# Designing a minibinder against a Saprospira immunity protein

The target is an Immunity protein 35 domain-containing protein from Saprospira.

Target sequence: MDTKEYEEAKEIVLQEIRRRESTLGELAIVDELSVILNWGVIFVWNSSKFLETKDPKDACYGNVPILVDLKTKDKIYLHFADAEDFLVGTLVRNYAAKHGYPIPVNLDSLLDKL

Starting minibinder sequence: SKEEFREALYEFIVKYGGQGLEASKKALKELKEKSEEAYEFIMKIVKKMKKGENYQEDINELLKFLE

Structure prediction before any mutation:
């Protein structure tokens, strides 16, 4: 993926999560955990303090991953609303099917790091 | 045991952060293998999340276990 395209999508997510910083403190995206698809990027985020300390008291809870559609720039929260067995993959597959986007055959493997 | 319960919860949160509560089947399988009681506690929180119920008190309880 083009670095510029990734950073543009990342900025969309950063702007989205900044609304929560008054309650949650400084937040950051974990680039190493990002999942890159041909048409989208899934971002993982947490408090900057937890990422440094690894102390459970510093972690966010309920901080669902955010999928950015690279074509529309829409943000999709990957929460459990329609997922069975808490599989983010079901949400991703449903979204891709609705939009006619390709679903990689190794999607479940790509999502293992989440 | 209480020690296994606490250790399993601690390792789960350290490895997966809070996002582990919405984690893949892999993360939850690892938790259950270490402590079924810890798994059931986490699943209680997850069920509240799915229903849109408040789970802050359960998070507070979790953090007390980890002190």
């Amino acid at each position: 993926m083009d670095t510029k395209e990734y950073e543009e999508a990342k900025e969309i997510v950063l702007q989205e999560i900044r609304r929560r910083e008054s309650t949650l403190g400084e937040l950051a995206i974990v680039d190493e955990l990002s999942v890159i698809l041909n048409w989208g990027v899934i971002f993982v985020w947490n408090s900057s303090k937890f990422l440094e300390t690894k102390d459970p008291k510093d972690a966010c809870y309920g901080n669902v991953p955010i999928l950015v559609d690279l074509k529309t720039k829409d943000k999709i929260y990957l929460h459990f609303a329609d997922a069975e067995d808490f599989l983010v993959g079901t949400l991703v597959r449903n979204y891709a099917a609705k939009h006619g986007y390709p679903i990689p055959v190794n999607l479940d493997s790509l999502l293992d790091k989440l | 045991s209480k020690e296994e319960f606490r250790e399993a919860l601690y390792e789960f949160i350290v490895k997966y952060g809070g996002q582990g509560l919405e984690a893949s089947k892999k993360a939850l399988k690892e938790l259950k293998e270490k402590s079924e009681e810890a798994y059931e506690f986490i699943m209680k929180i997850v069920k509240k999340m799915k229903k849109g119920e408040n789970y802050q008190e359960d998070i507070n309880e979790l953090l007390k276990f980890l002190e």

All the structures and effects described here come from computational predictions, evaluated at the binding interface, and none has been measured.

## 1. What does phenylalanine do at position 59?

The first variant is I59F, in the binder's fourth helix, where I59 packs against the target's Y61. The result is a large predicted loss. The variant has no reliably modelled binding pose, so its contacts cannot be read. One possibility is that a rigid ring does not fit the space isoleucine fills.

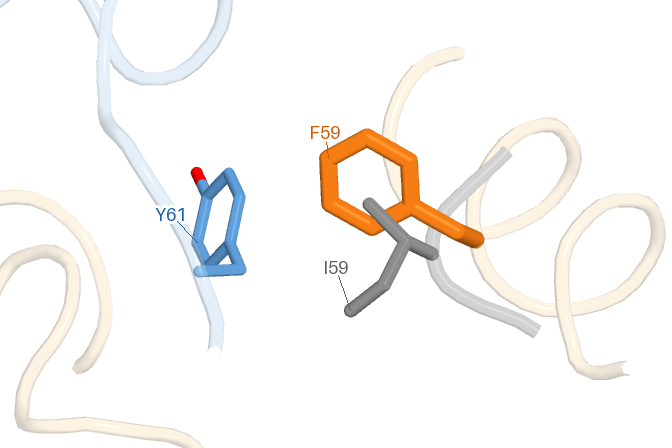
Close-up of I59F beside target Y61, with the old side chain in gray, the new one in orange and target residues in blue. Here and below, any dashes link polar atoms that lie close in one sampled model; some don't hold up in repeat predictions, and the text doesn't count them.

## 2. How does threonine compare with valine at position 46?

V46, in the binder's third helix, rests on the target's F80 and F86. With V46T, predicted binding is essentially unchanged, and the starting design stays as the parent sequence. Threonine keeps no consistent contact with the target, and binder Q19 leaves target V44. Valine's packing here apparently contributes little.

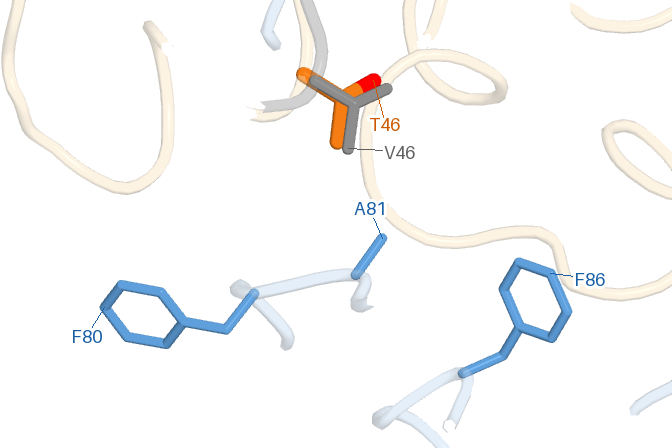
V46T with target F80, A81 and F86.

## 3. Can leucine stand in for a loop tyrosine?

Y55L alters a binder loop residue that only grazes the target's Y61 and G62. The predicted effect is negative. Leucine makes no lasting target contact, although binder Q19 picks up target P65. The contacts do not readily explain the loss; the tyrosine may help hold the binder's own shape.

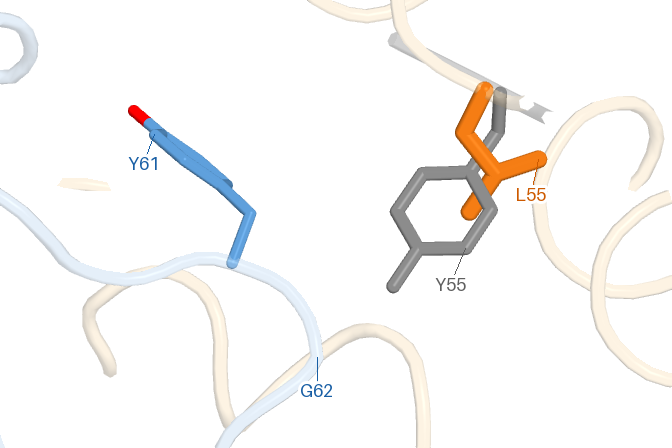
Y55L with target Y61 and G62.

## 4. What happens when two polar side chains are trimmed?

Q19A/E22G changes the end of the binder's first helix and the following loop. Q19 packs on target V44 and hydrogen-bonds to N46 and, through a backbone bond, N63. E22 lies against target G62, V64 and F80 and hydrogen-bonds to the V64 backbone.

The pair is predicted to strengthen binding and becomes the parent sequence. A19 now touches target L114, while G22 just brushes F80. Binder K25 also gains target F86, and binder M49 gains target Y61. Smaller residues may let the binder settle more comfortably, though neither substitution can be credited alone.

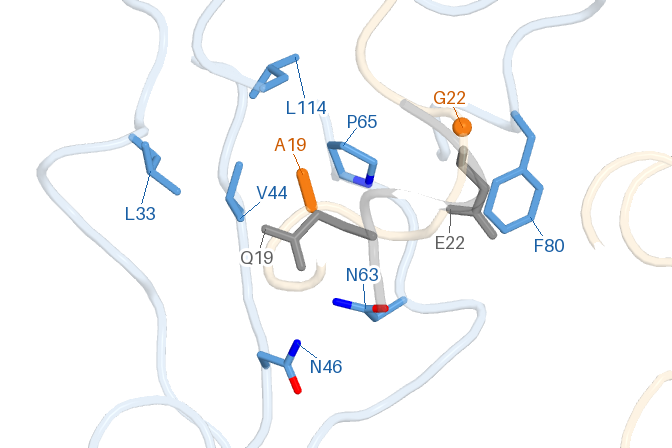
Q19A/E22G with target residues including V44, N46, N63, F80 and L114.

## 5. How does valine fare at position 63?

The binder's L63, in the fourth helix, packs on target P56 and K57. Shortening it with L63V gives a predicted loss. Valine still meets K57 but no longer P56, which suggests that leucine's reach to the proline ring matters.

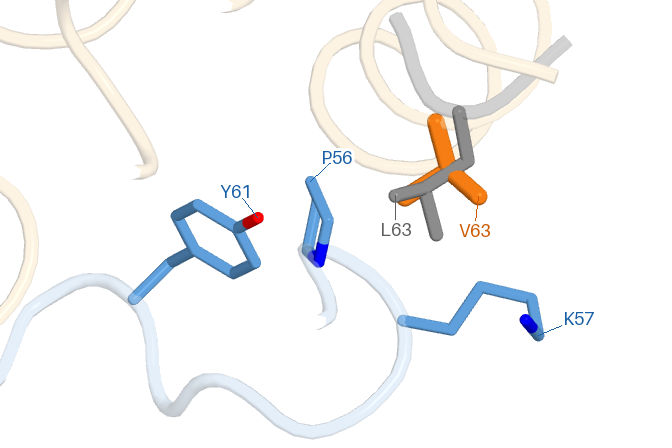
L63V with target P56, K57 and Y61.

## 6. What about isoleucine there, paired with the loop leucine?

Y55L/L63I replaces the binder tyrosine that skims target Y61 and G62, along with the leucine on target P56 and K57. This variant is predicted to weaken binding. L55 has no stable target contact, I63 keeps only K57, and binder M49 comes off target Y61. Like valine, isoleucine branches close to the backbone and misses P56. However, Y55L was unfavorable alone in the starting design, so the blame cannot be divided.

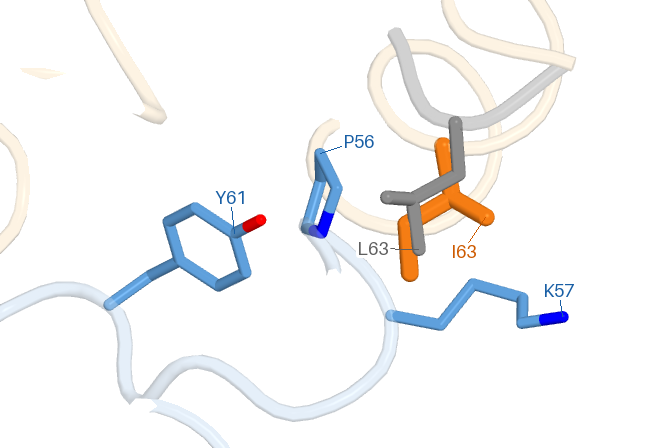
The L63I substitution with target P56, K57 and Y61.

## 7. What does arginine do at position 46?

In the parent sequence, the binder's V46 makes only glancing contact with target F80. V46R brings a predicted gain and is carried forward.

Arginine packs on F80 and hydrogen-bonds to the backbone of target F86. Its length probably suits this site, with a hydrocarbon stem to lay against a ring and a polar tip to reach the backbone. Contacts shift elsewhere too: binder Y16 and S24 engage the target's C-terminal end, while binder V14, K25 and M43 lose target P56, F86 and A83, respectively.

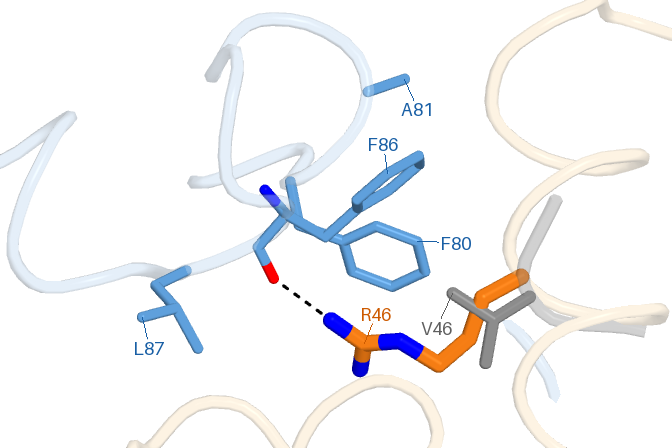
V46R with target F80, A81, F86 and L87.

## 8. What does a methyl group change at position 18?

G18A sits near the end of the binder's first helix, where glycine makes a backbone hydrogen bond with target N63. The predicted effect is positive, and A18 joins the parent sequence.

Alanine keeps that bond and adds another backbone bond, to target N46. Binder A19 gains target V44, although Y16's packing and an S24 backbone bond with target L114 drop away. Alanine is less flexible than glycine and favors helices, so it may hold this backbone in a useful position.

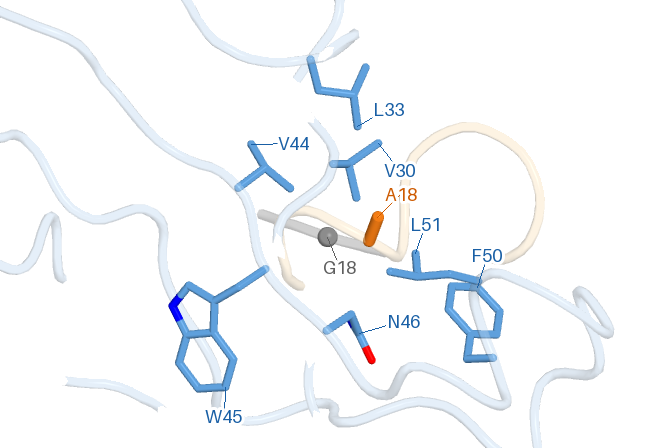
G18A with target residues including V30, L33, V44 and N46.

## 9. How do positive charges behave along the first helix?

Y10R/I13K replaces binder Y10, which packs on target P56, and I13, which touches target F50, P56 and Y61. Binding is predicted to weaken sharply. R10 finds no regular partner and K13 retains only Y61, although binder Y16 regains target L114. Flexible, charged side chains are likely a poor match for this patch of nonpolar rings, but their separate effects are unknown.

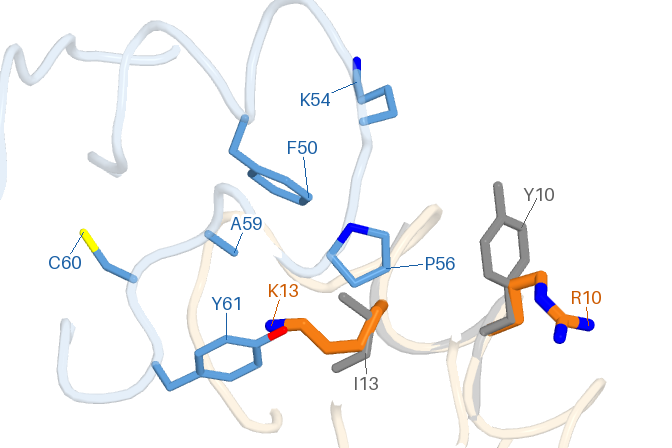
Y10R/I13K with target residues including F50, P56 and Y61.

## 10. What follows from aspartate at 18 and valine at 46?

A18D/R46V changes binder A18, whose backbone bonds to target N46 and N63, and R46, which packs on target F80 and F86 and bonds to the F86 backbone. The predicted effect is strongly negative.

D18 forms a salt bridge with target K54, but it loses the N46 bond and lies against nonpolar V30, L33 and L51, where a charge may be costly to bury. V46 has no dependable contact, and the salt bridge from binder K25 to target D108 disappears. Undoing the favorable V46R probably contributes, so aspartate's share is uncertain.

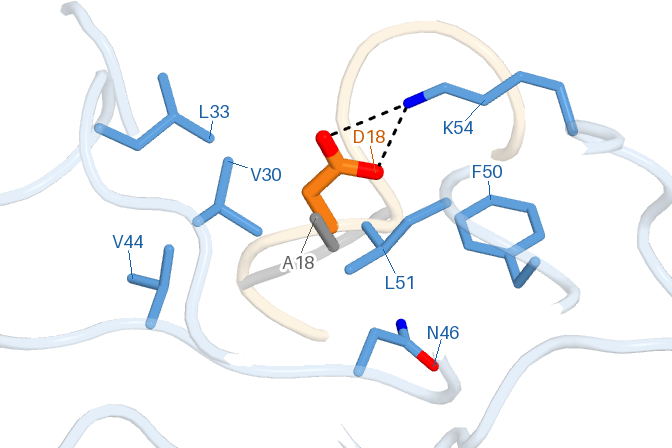
The A18D substitution with target residues including V30, L33, L51 and K54.

## 11. Does the hydroxyl at position 10 matter?

Y10F removes the hydroxyl from the binder ring that packs on target P56. The predicted effect is neutral, and the parent sequence keeps its tyrosine. Phenylalanine holds the same contact, suggesting that the ring is the useful part. Elsewhere, binder A23 and M43 gain target V88 and F86, while binder S24 loses its packing on target L114.

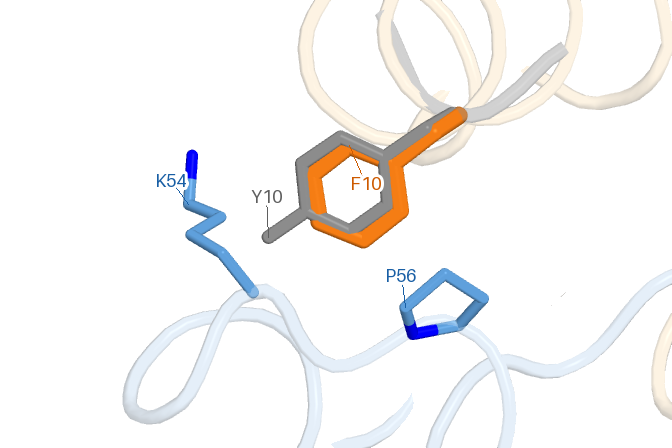
Y10F with target K54 and P56.

## 12. What does tyrosine do in place of a loop glycine?

G20, just after the binder's first helix, lightly touches target N63. For G20Y, the prediction is a large loss.

Tyrosine touches a broad area, target G62 through P65 plus H79 and F80. Yet binder A18 loses its bond to target N46, and binder S24 and K47 lose their packing on target L114 and F86. The ring may push neighbors out of place, or the loop may need glycine's backbone freedom. More contacts at one residue need not improve the whole interface.

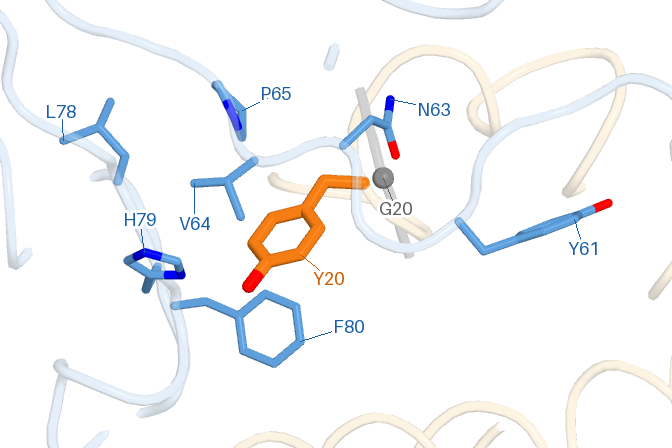
G20Y with target residues including N63, V64, P65, H79 and F80.

## 13. How does a flexible side chain fare at position 59?

I59M swaps the binder isoleucine on target Y61 for unbranched methionine. This is predicted to weaken binding. M59 still reaches Y61, but binder L63, one helical turn away, loses both target P56 and K57. Together with I59F, this suggests that isoleucine's compact shape helps seat the fourth helix.

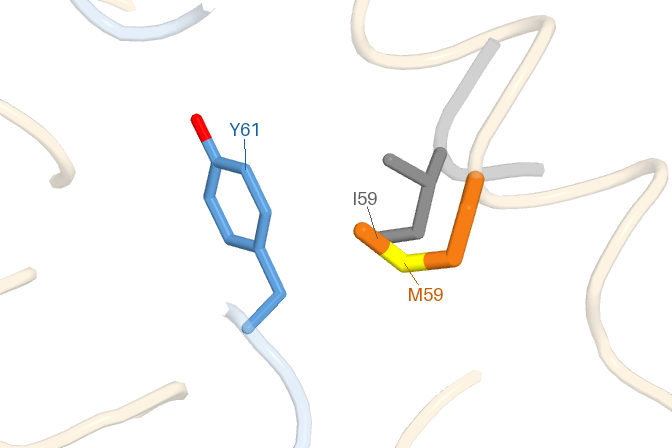
I59M with target Y61.

## 14. What does tryptophan do at position 19?

The binder's A19 packs against target V44 and L114. A19W produces a large predicted loss. Tryptophan keeps V44 but trades L114 for target N63, while binder S24 stops packing on target L114 and binder L62 leaves target Y61. New contacts from binder Y16 and K50 do not compensate. The bulky ring probably disturbs the fit against the target's C-terminus.

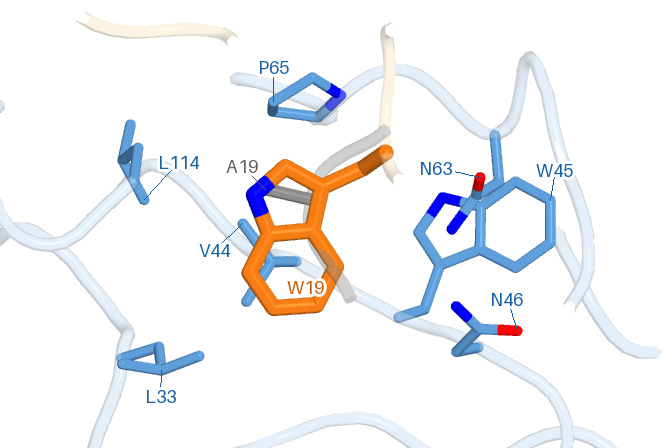
A19W with target residues including V44, N63 and L114.

## 15. How does valine compare with serine at position 24?

S24V changes a binder loop serine that packs on target D112 and L114 and hydrogen-bonds to the backbone of both. The predicted effect is strongly negative. Valine packs on target L111 and L114, but the hydrogen bonds are gone, as is the salt bridge between binder K25 and target D108. Serine's small size and hydroxyl seem to suit this exposed backbone better than a nonpolar branch does.

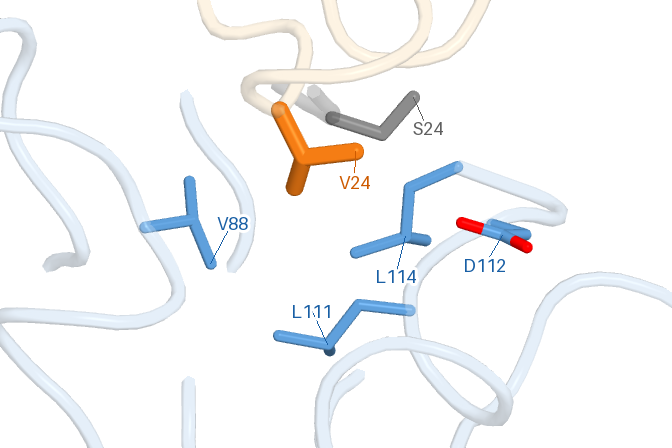
S24V with target V88, L111, D112 and L114.

## 16. What about phenylalanine at position 19?

A19F again replaces the binder alanine that meets target V44 and L114. The outcome is a predicted loss, though a milder one than with tryptophan. F19 likewise touches V44 and N63 and gives up L114, while binder V14, S24 and K50 each add a contact. Both rings fall short of alanine, and the larger falls further, consistent with limited room here.

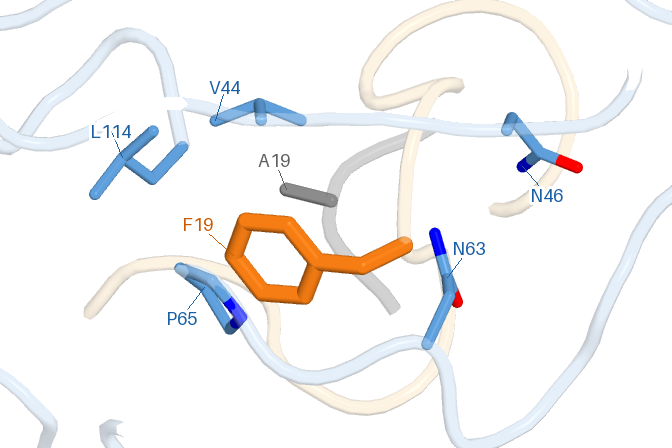
A19F with target residues including V44, N63 and L114.

## 17. How do tryptophan and glutamine fare in the fourth helix?

I59W/L63Q replaces binder I59, on target Y61, and L63, on target P56 and K57. Binding is predicted to weaken greatly. W59 still touches Y61, but Q63 keeps only K57, and a new backbone bond between binder S24 and target L114 does not offset the damage. Either substitution could be responsible: other replacements at 59 were also unfavorable, and every replacement at 63 loses P56.

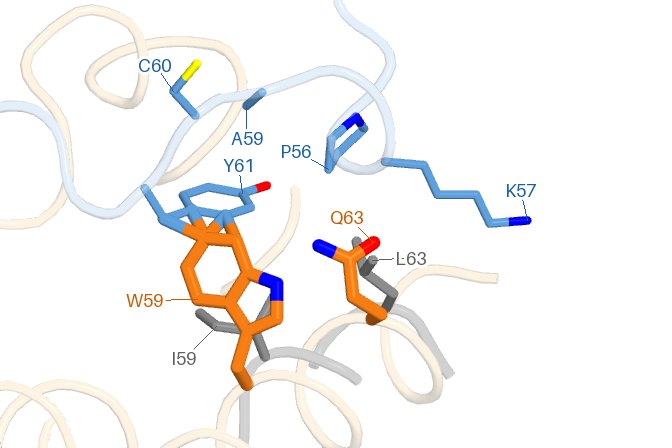
I59W/L63Q with target residues including P56, K57 and Y61.

## The best design

The best design is variant 8, which carries G18A/Q19A/E22G/V46R. Its interface is modelled with confidence, and it is predicted to bind far better than the starting design.

Final sequence: SKEEFREALYEFIVKYGAAGLGASKKALKELKEKSEEAYEFIMKIRKKMKKGENYQEDINELLKFLE

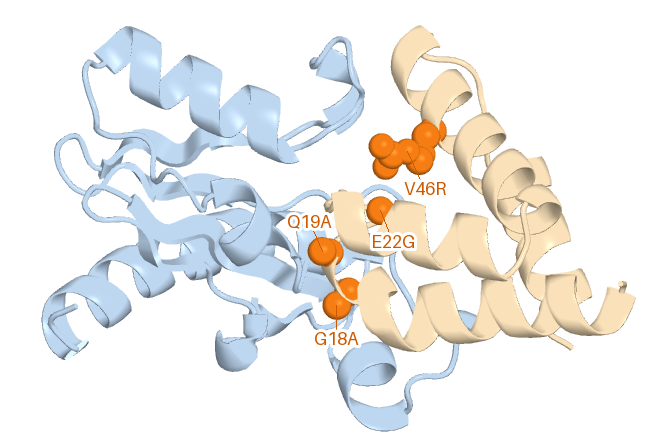
The whole final complex, with the target in pale blue, the binder in pale orange and side chains that differ from the start as orange spheres.

## What this target wants from a binder

The predictions favor well-fitted nonpolar side chains over the target's P56 and Y61, supplied by binder Y10, I13, L21, I59, L62, L63 and L66. Either tyrosine or phenylalanine serves at 10, while isoleucine at 59 and leucine at 63 outperform the alternatives tried.

Near target V44, N46 and N63, they favor small binder residues: alanine at 18 and 19 and glycine at 20, which leave the backbone at 17 and 18 free to hydrogen-bond. Glycine at 22 is supported only as part of a pair.

Polar groups are favored where they have a partner. Binder S24 bonds to the backbone of target D112 and L114, and binder K25 pairs with target D108. At binder position 46, a long arginine both packs on target F80 and F86 and bonds to the F86 backbone.

The predictions argue against aromatic rings at binder positions 19, 20 and 59, and against valine at 24, valine at 63 or leucine at 55. Charges at 10, 13 and 18 also look risky, although each was tried only alongside another substitution.